# Fitting a helical minibinder to a DUF1842 domain

An arginine projected from a beta strand at one side of the binding site, across a sheet from a patch of hydrophobic side chains. The target was a DUF1842 domain-containing protein from Pseudomonadota, and the binder was a 64-residue minibinder that laid two helices over this surface.

Target sequence: MSDHPIGYYIVKLRGTFGTVMPGAPTLELSLGVNVANGAVTGTAEISQAIAPPNGNLHFPVHGHLFNPSIAHGLKLLVLEGQYVVSFPPPAIGSYLAHFNGAFILDDHWAGEGSYSYGNHRVGPVHVTRLAD

Starting binder: DKDEEEVREFLNYLIRAIKEEIKMQKKNGSDEESRRYLRFLIRLMKRLAKEFNFKEIEEFLKEN

Computed backbone of the complex, before any changes:
């Protein structure tokens, strides 16, 4: 009888904003969780990002999973990451943009959250677990 | 205890995000998406503070 996996595990999540509609961003996460200390590492992908940059953003994330009480069935996930943004031509150079996310999830990794990336703010986000 | 400490750590993350967003909205103005995001963060913090009876976090919420 264990409410937590032992060791280390991978979970994949998808976060969608509001109703599904064209242009709304979709977040996909592939996360490894260290059971002993709750440390999280993985990757994030954000689709439908506005131009520039165009296309999908893909970058590493890290954070922490808090499990404050098994009786409450809560998973509290915080994630941080950063990604490089290049200025569009003719400008030269780049800067680091930041990703931050916070999610309240149930025992099935489903729930709500919010995230920000660069100047974009997304919330409420509906989160579901993807099949491995 | 450990459960309280974990919720408090998460709430500290939410507080930082809320403070940063308020600062950015005061500096640059706001739009519907940023206001919705801020309302949602505050709603999450209120839910957890009430569920775990954190009075000091409830005092922070009165300032916002």
């Amino acid at each position: 009888m264990s409410d937590h996996p032992i060791g280390y595990y991978i979970v994949k999540l998808r976060g969608t904003f509001g109703t599904v509609m064209p242009g709304a961003p979709t977040l996909e996460l592939s996360l490894g969780v260290n059971v002993a200390n709750g440390a999280v590492t993985g990757t994030a992908e954000i689709s439908q990002a506005i131009a520039p940059p165009n296309g999908n953003l893909h970058f590493p994330v890290h954070g922490h999973l808090f499990n404050p009480s098994i009786a409450h069935g809560l998973k509290l996930l915080v994630l941080e990451g950063q990604y490089v943004v290049s200025f569009p031509p003719p400008a030269i150079g780049s800067y680091l943009a930041h990703f931050n996310g916070a999610f309240i999830l149930d025992d099935h990794w489903a729930g709500e959250g919010s995230y920000s990336y660069g100047n974009h703010r997304v919330g409420p986000v509906h989160v579901t677990r993807l099949a491995d | 205890d450990k459960d309280e400490e974990e919720v408090r750590e998460f709430l500290n993350y939410l507080i930082r995000a809320i403070k940063e967003e308020i600062k950015m909205q005061k500096k640059n103005g706001s739009d519907e998406e940023s206001r919705r995001y801020l309302r949602f963060l505050i709603r999450l913090m209120k839910r957890l503070a009430k569920e775990f009876n954190f009075k000091e976090i409830e005092e922070f919420l009165k300032e916002n």

All structures and outcomes here were computed from a model, and none was verified by measurement. Each variant was built on the best design so far and compared with it.

## The first helix

The first variant carried serine in place of Glu6 and leucine in place of Glu21. Glu6 had touched the target's Phe66 and Pro68 and hydrogen-bonded to its Asn67 backbone, while Glu21 had formed a salt bridge with target Arg121. The pair was expected to weaken the complex greatly. No reliable pose emerged, perhaps because two polar anchors vanished together.

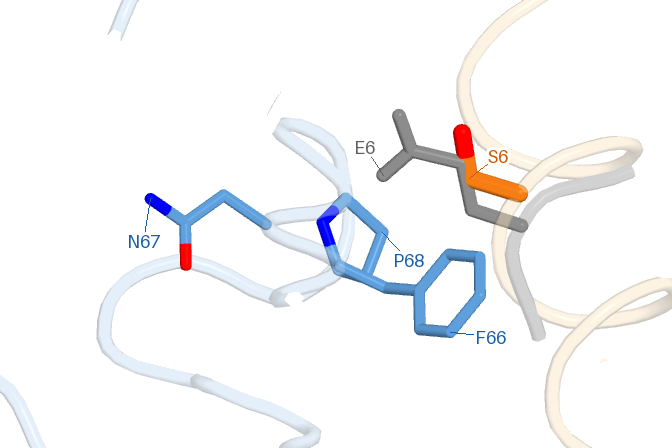
Serine (orange) in place of Glu6 (gray), with target Phe66, Asn67 and Pro68 in blue. The close-ups each come from a single predicted structure, whose polar contacts are dashed; the text follows the consensus of the predictions, so the two can differ.

Next came arginine in place of Val7, which had rested on target Pro68. This mutant was predicted to bind far less avidly than the start. The model could not place it confidently, suggesting that a long, charged side chain suited this small nonpolar contact poorly.

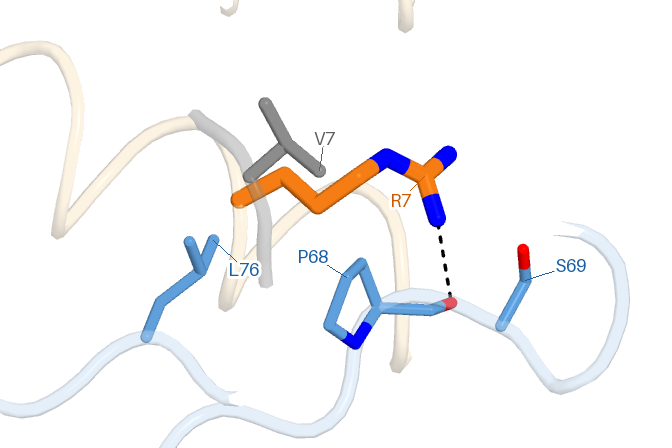
Arginine in place of Val7, near target Pro68, Ser69 and Leu76.

Arginine in place of Met24 changed a residue that had only grazed target Arg121. The variant behaved in the model as an improved binder and was carried forward. Arg24 hydrogen-bonded to the target's Asn119 backbone and lay against its Arg121. Arginines can stack despite their like charges, and the added contact probably outweighed the repulsion.

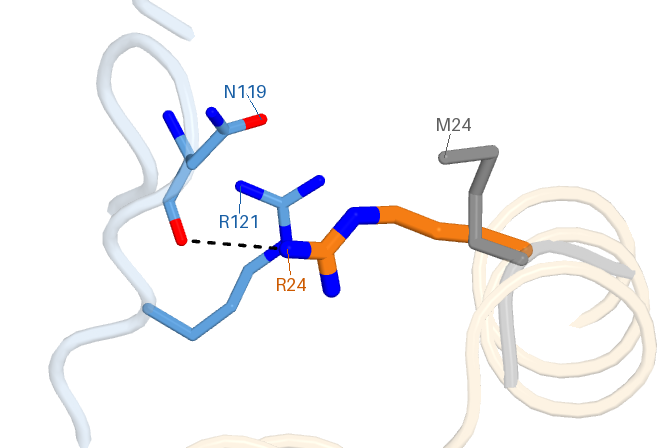
Arginine in place of Met24, beside target Asn119 and Arg121.

## The polar edges

Glutamine in place of Arg43 removed a charge in faint contact with target Glu112. The swap was expected to leave the complex about as stable, and was not kept. Gln43 made no lasting target contact, while binder Glu33 gained a hydrogen bond to the target's Arg121 backbone. The arginine had apparently contributed little.

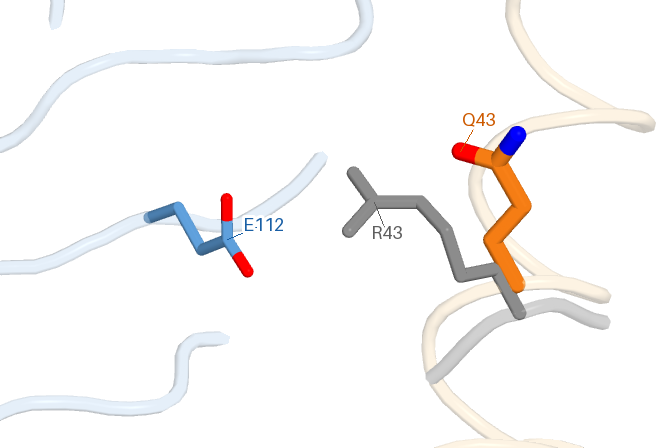
Glutamine in place of Arg43, near target Glu112.

Another variant combined glycine in place of Asp3 with valine in place of Glu6. Asp3 had hydrogen-bonded to target Ser69 and Ile70, and Glu6 to the Asn67 backbone in the same loop. Predicted binding fell below that of the best design so far. Gly3 only skimmed the loop, and Val6 lay against target Phe66 and Pro68, packing that seemingly could not replace the hydrogen bonds.

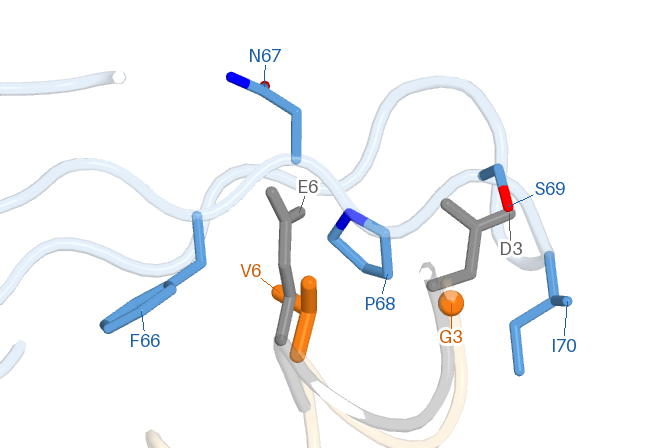
Glycine in place of Asp3 and valine in place of Glu6, along target Phe66 to Ile70.

## The hydrophobic patch and its flanks

Tyrosine in place of Phe10 came with aspartate in place of Leu48. Phe10 had nestled among target Phe66, Leu76, Val78 and Ala102, and Leu48 had touched target Ile104. The variant was modelled as a severely compromised binder. It had no dependable pose. Burying a hydroxyl or a charge among nonpolar groups is costly, so either swap could have been responsible.

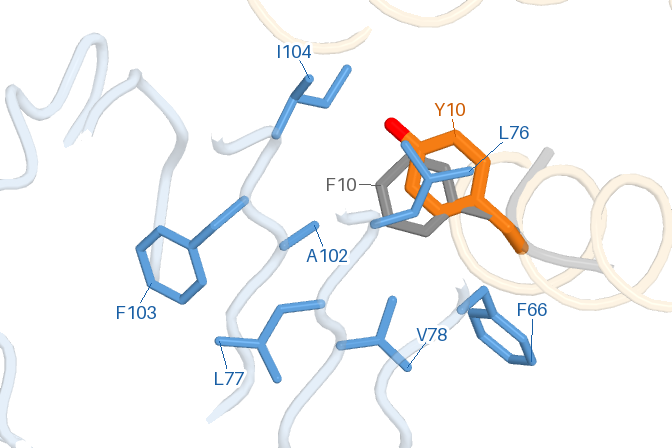
Tyrosine in place of Phe10, amid target Phe66, Leu76, Val78 and Ala102.

Tyrosine in place of Glu21 was paired with isoleucine in place of Phe52. Glu21 had bridged to target Arg121, and Phe52 had covered target Ile70, Ala71 and Leu74. A much weaker complex was expected. No convincing arrangement was found, possibly reflecting the lost charge pair, the lost ring, or both.

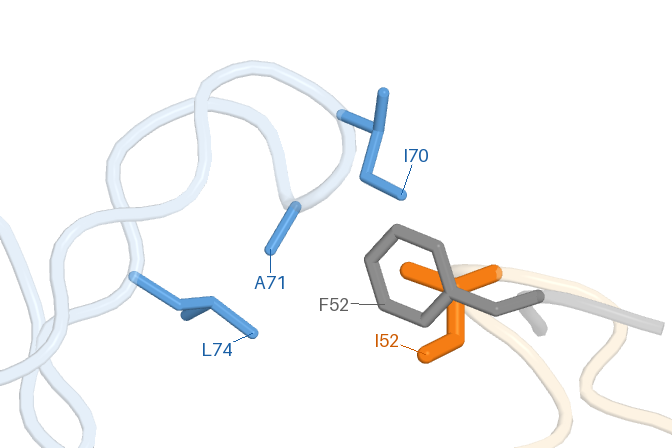
Isoleucine in place of Phe52, near target Ile70, Ala71 and Leu74.

## The second helix and the target's arginine

Glutamate in place of Ser34 lengthened a residue that had just brushed target Arg121. The mutant was predicted to bind less avidly. Glu34 scarcely reached target Asn119 and Arg121, while binder Glu21 and Arg24 stopped packing against that arginine and Arg24 lost its hydrogen bond. The extra charge may have disturbed this polar cluster.

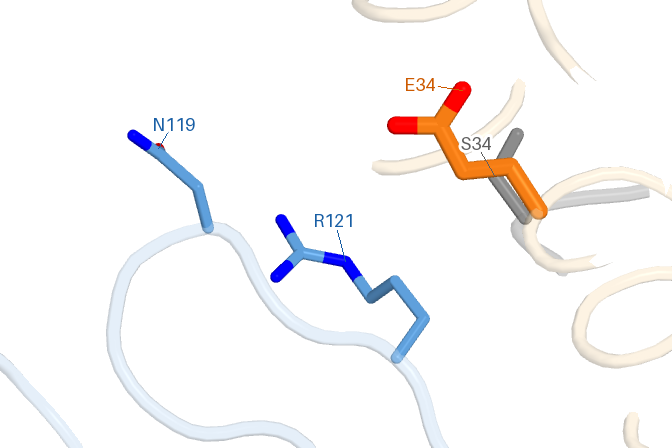
Glutamate in place of Ser34, near target Asn119 and Arg121.

Methionine went in place of Arg47, which had lightly touched target Leu74, Ile104 and Glu112. In the model this variant behaved much like the best design so far, and Arg47 stayed. Met47 merely grazed target Ile104, probably too little for its nonpolar character to matter.

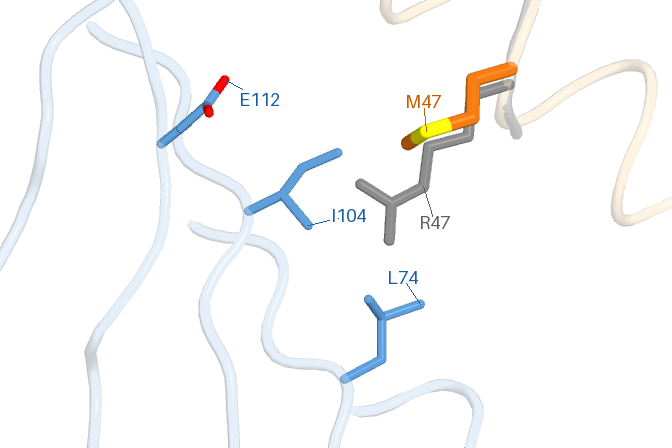
Methionine in place of Arg47, near target Leu74, Ile104 and Glu112.

Aspartate in place of Tyr37 removed a ring that had spanned target Ser114, Tyr115, Ser116 and Arg121. The swap was expected to weaken the complex sharply. No trustworthy pose remained. Even with a positive charge nearby, a short carboxylate presumably could not substitute for a broad ring lying on the sheet.

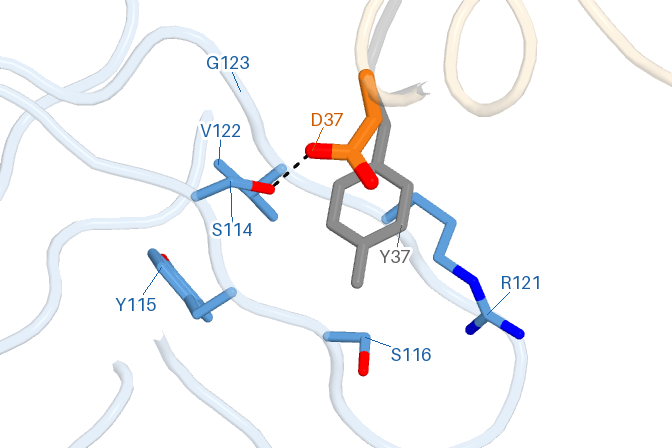
Aspartate in place of Tyr37, by target Ser114, Tyr115, Ser116 and Arg121.

Leucine was then put in place of Arg24, the partner of target Asn119 and Arg121. The mutant was predicted to hold the target less tightly. Leu24 made no hydrogen bond and hardly met Arg121, much like the original methionine, so this position seemed to favor reach and a polar tip.

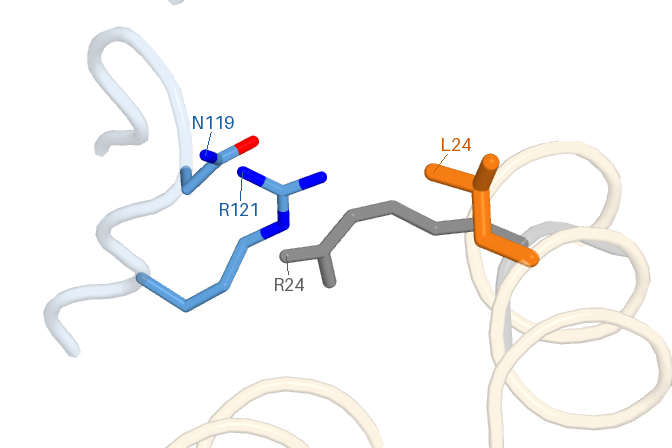
Leucine in place of Arg24, beside target Asn119 and Arg121.

## The middle of the sheet

Phenylalanine in place of Tyr13 arrived with leucine in place of Ala17. Tyr13 had lain on target Val78 and Ala102, whereas Ala17 had lacked a steady partner. The variant was modelled as a better binder, and both swaps were kept. Phe13 held those contacts and added target Glu80, Leu17 reached target Asn100, and binder Arg16 formed a salt bridge with Glu80. Broader packing probably helped, though neither swap was tested alone.

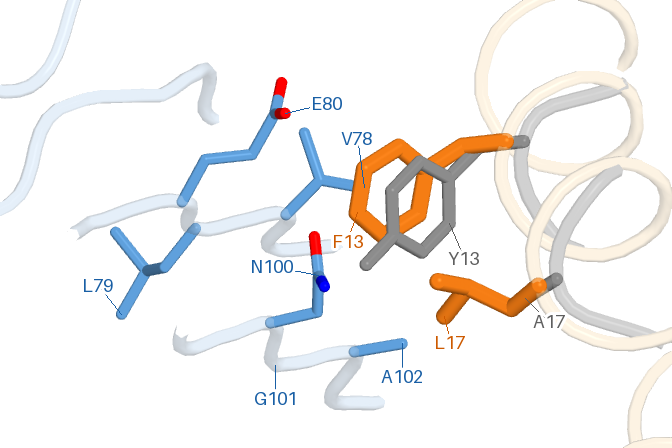
Phenylalanine in place of Tyr13 and leucine in place of Ala17, over target Val78, Glu80, Asn100 and Ala102.

Tryptophan in place of Phe13 enlarged the ring over target Val78, Glu80 and Ala102. The expected strength of the complex was essentially unchanged. Trp13 retained the first two contacts, while the binder lost its Arg16 salt bridge and Arg24 hydrogen bond, suggesting that neither was essential.

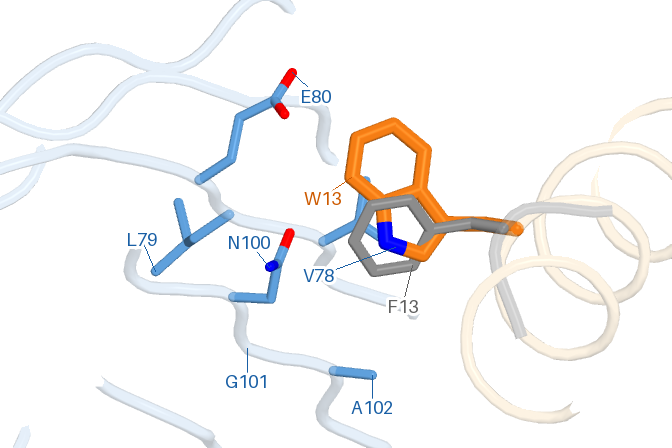
Tryptophan in place of Phe13, over target Val78, Glu80 and Ala102.

Valine in place of Phe13 put a smaller group over the same three target residues. This mutant was predicted to bind about as well as the best design so far, which kept Phe13. Val13 touched only target Val78, and the Arg16 salt bridge again disappeared. A nonpolar contact with Val78 may have been enough.

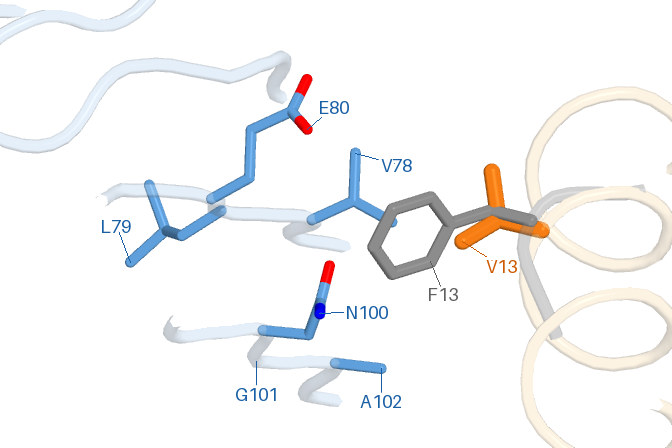
Valine in place of Phe13, over target Val78, Glu80 and Ala102.

## The ends of the first helix

Arginine in place of Glu6 was combined with leucine in place of Arg24. The old residues had hydrogen-bonded to the target backbone at Asn67 and Asn119, respectively. The variant behaved as a poorer binder in the model. Arg6 leaned on target Phe66 and Pro68, Leu24 hardly reached target Arg121, and binder Val7 and Leu48 gained contacts with target Leu76 and Ile104. Leu24 had been unfavorable alone, so the role of Arg6 remained unclear.

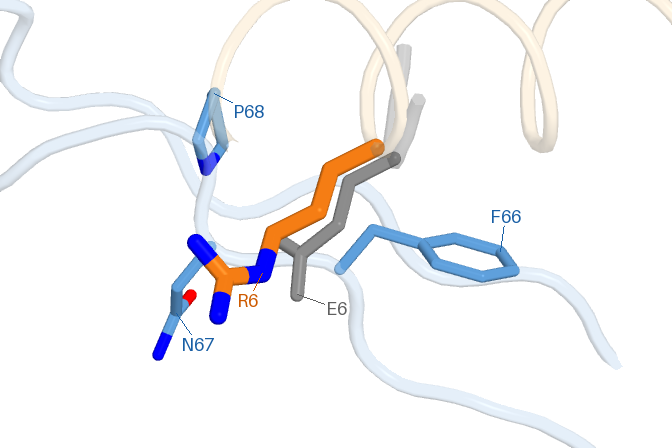
Arginine in place of Glu6, beside target Phe66, Asn67 and Pro68.

## In and behind the hydrophobic face

Valine in place of Leu44 shortened a side chain resting on target Ile104. The swap was expected to strengthen the complex and was carried forward. Val44 still met Ile104, and binder Leu48 gained contact with target Leu76, although Arg24 lost its hydrogen bond. The smaller residue may have let the second helix settle more snugly.

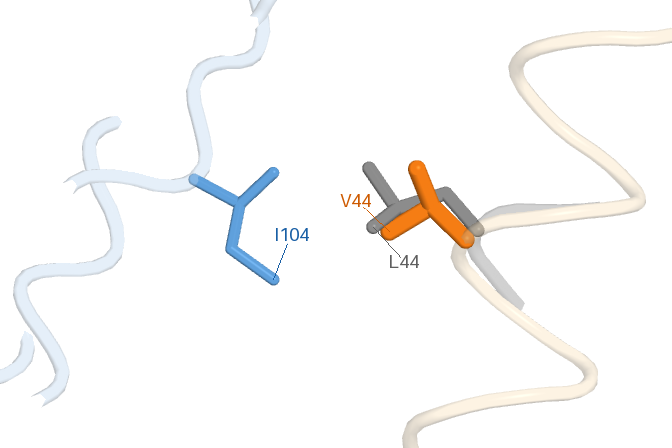
Valine in place of Leu44, beside target Ile104.

Lysine went in place of Ile42, which had made no stable contact with the target. The mutant was predicted to bind more avidly and became the best design so far. Lys42 did not engage the target either, so the contacts did not explain the gain.

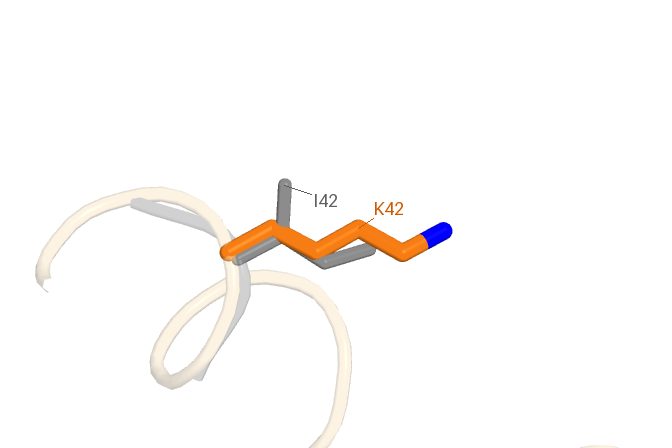
Lysine in place of Ile42, with no target residue close enough to be drawn.

Isoleucine in place of Phe10 removed the ring set among target Phe66, Leu76, Val78, Ala102 and Phe103. The variant was modelled as a compromised binder. The pose shifted, leaving Ile10 against target His64, Phe66 and Val78. Binder Asp3 moved from target Pro68 and Ser69 to Phe66, and Glu6 lost its hydrogen bond. Hydrophobicity alone seemed insufficient to hold the helix in position.

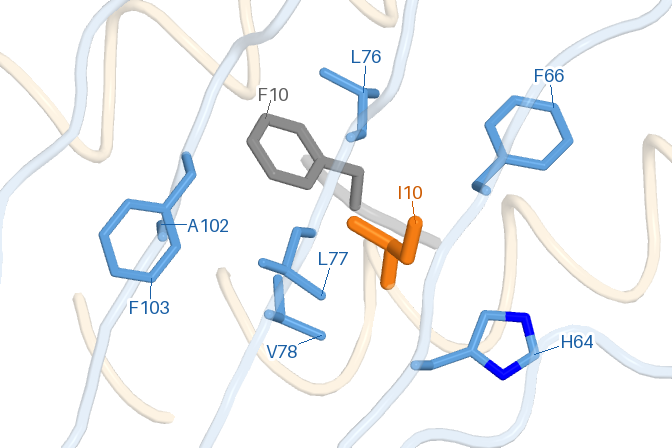
Isoleucine in place of Phe10, amid target His64, Phe66, Leu76 and Val78.

## The whole interface

The best design overall carried Phe13, Leu17, Arg24, Lys42 and Val44. It was predicted to bind far better than the start, with a confidently modelled interface.

Final binder: DKDEEEVREFLNFLIRLIKEEIKRQKKNGSDEESRRYLRFLKRVMKRLAKEFNFKEIEEFLKEN

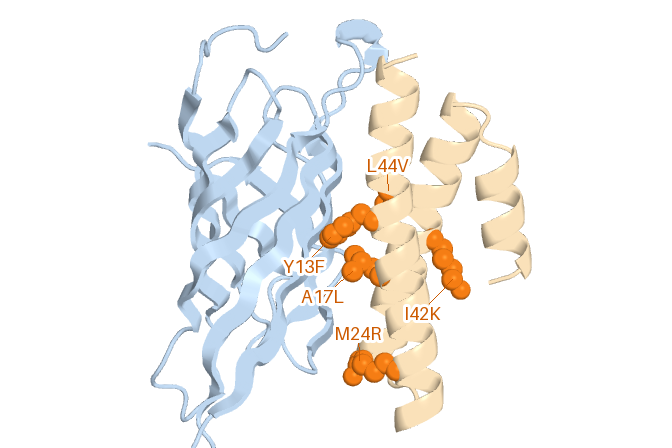
The final complex, with the target pale blue, the binder pale orange and side chains that differ from the start as orange spheres.

The predictions favored aromatic anchors on both binder helices: Phe10 in the patch around target Leu76 and Val78, and Tyr37 across target Ser114 to Ser116. Near target Ile104, they preferred compact Val44 to leucine, with Leu48 alongside. Binder position 13 accepted nonpolar side chains of several sizes when Leu17 was present, while positions 43 and 47 each tolerated losing their charge. Away from the target, lysine was preferred at position 42.

At the edges, the favored designs kept Asp3, Glu6 and a small nonpolar Val7 against the target's Asn67 to Ser69 loop, and set Glu21 and a long, polar Arg24 beside target Arg121. The case for Asp3, Glu6, Glu21, Leu48 and Phe52 rested only on paired swaps. The predictions argued against removing the anchoring rings, putting charges into nonpolar contacts, and adding an acid at position 34 beside the target's arginine.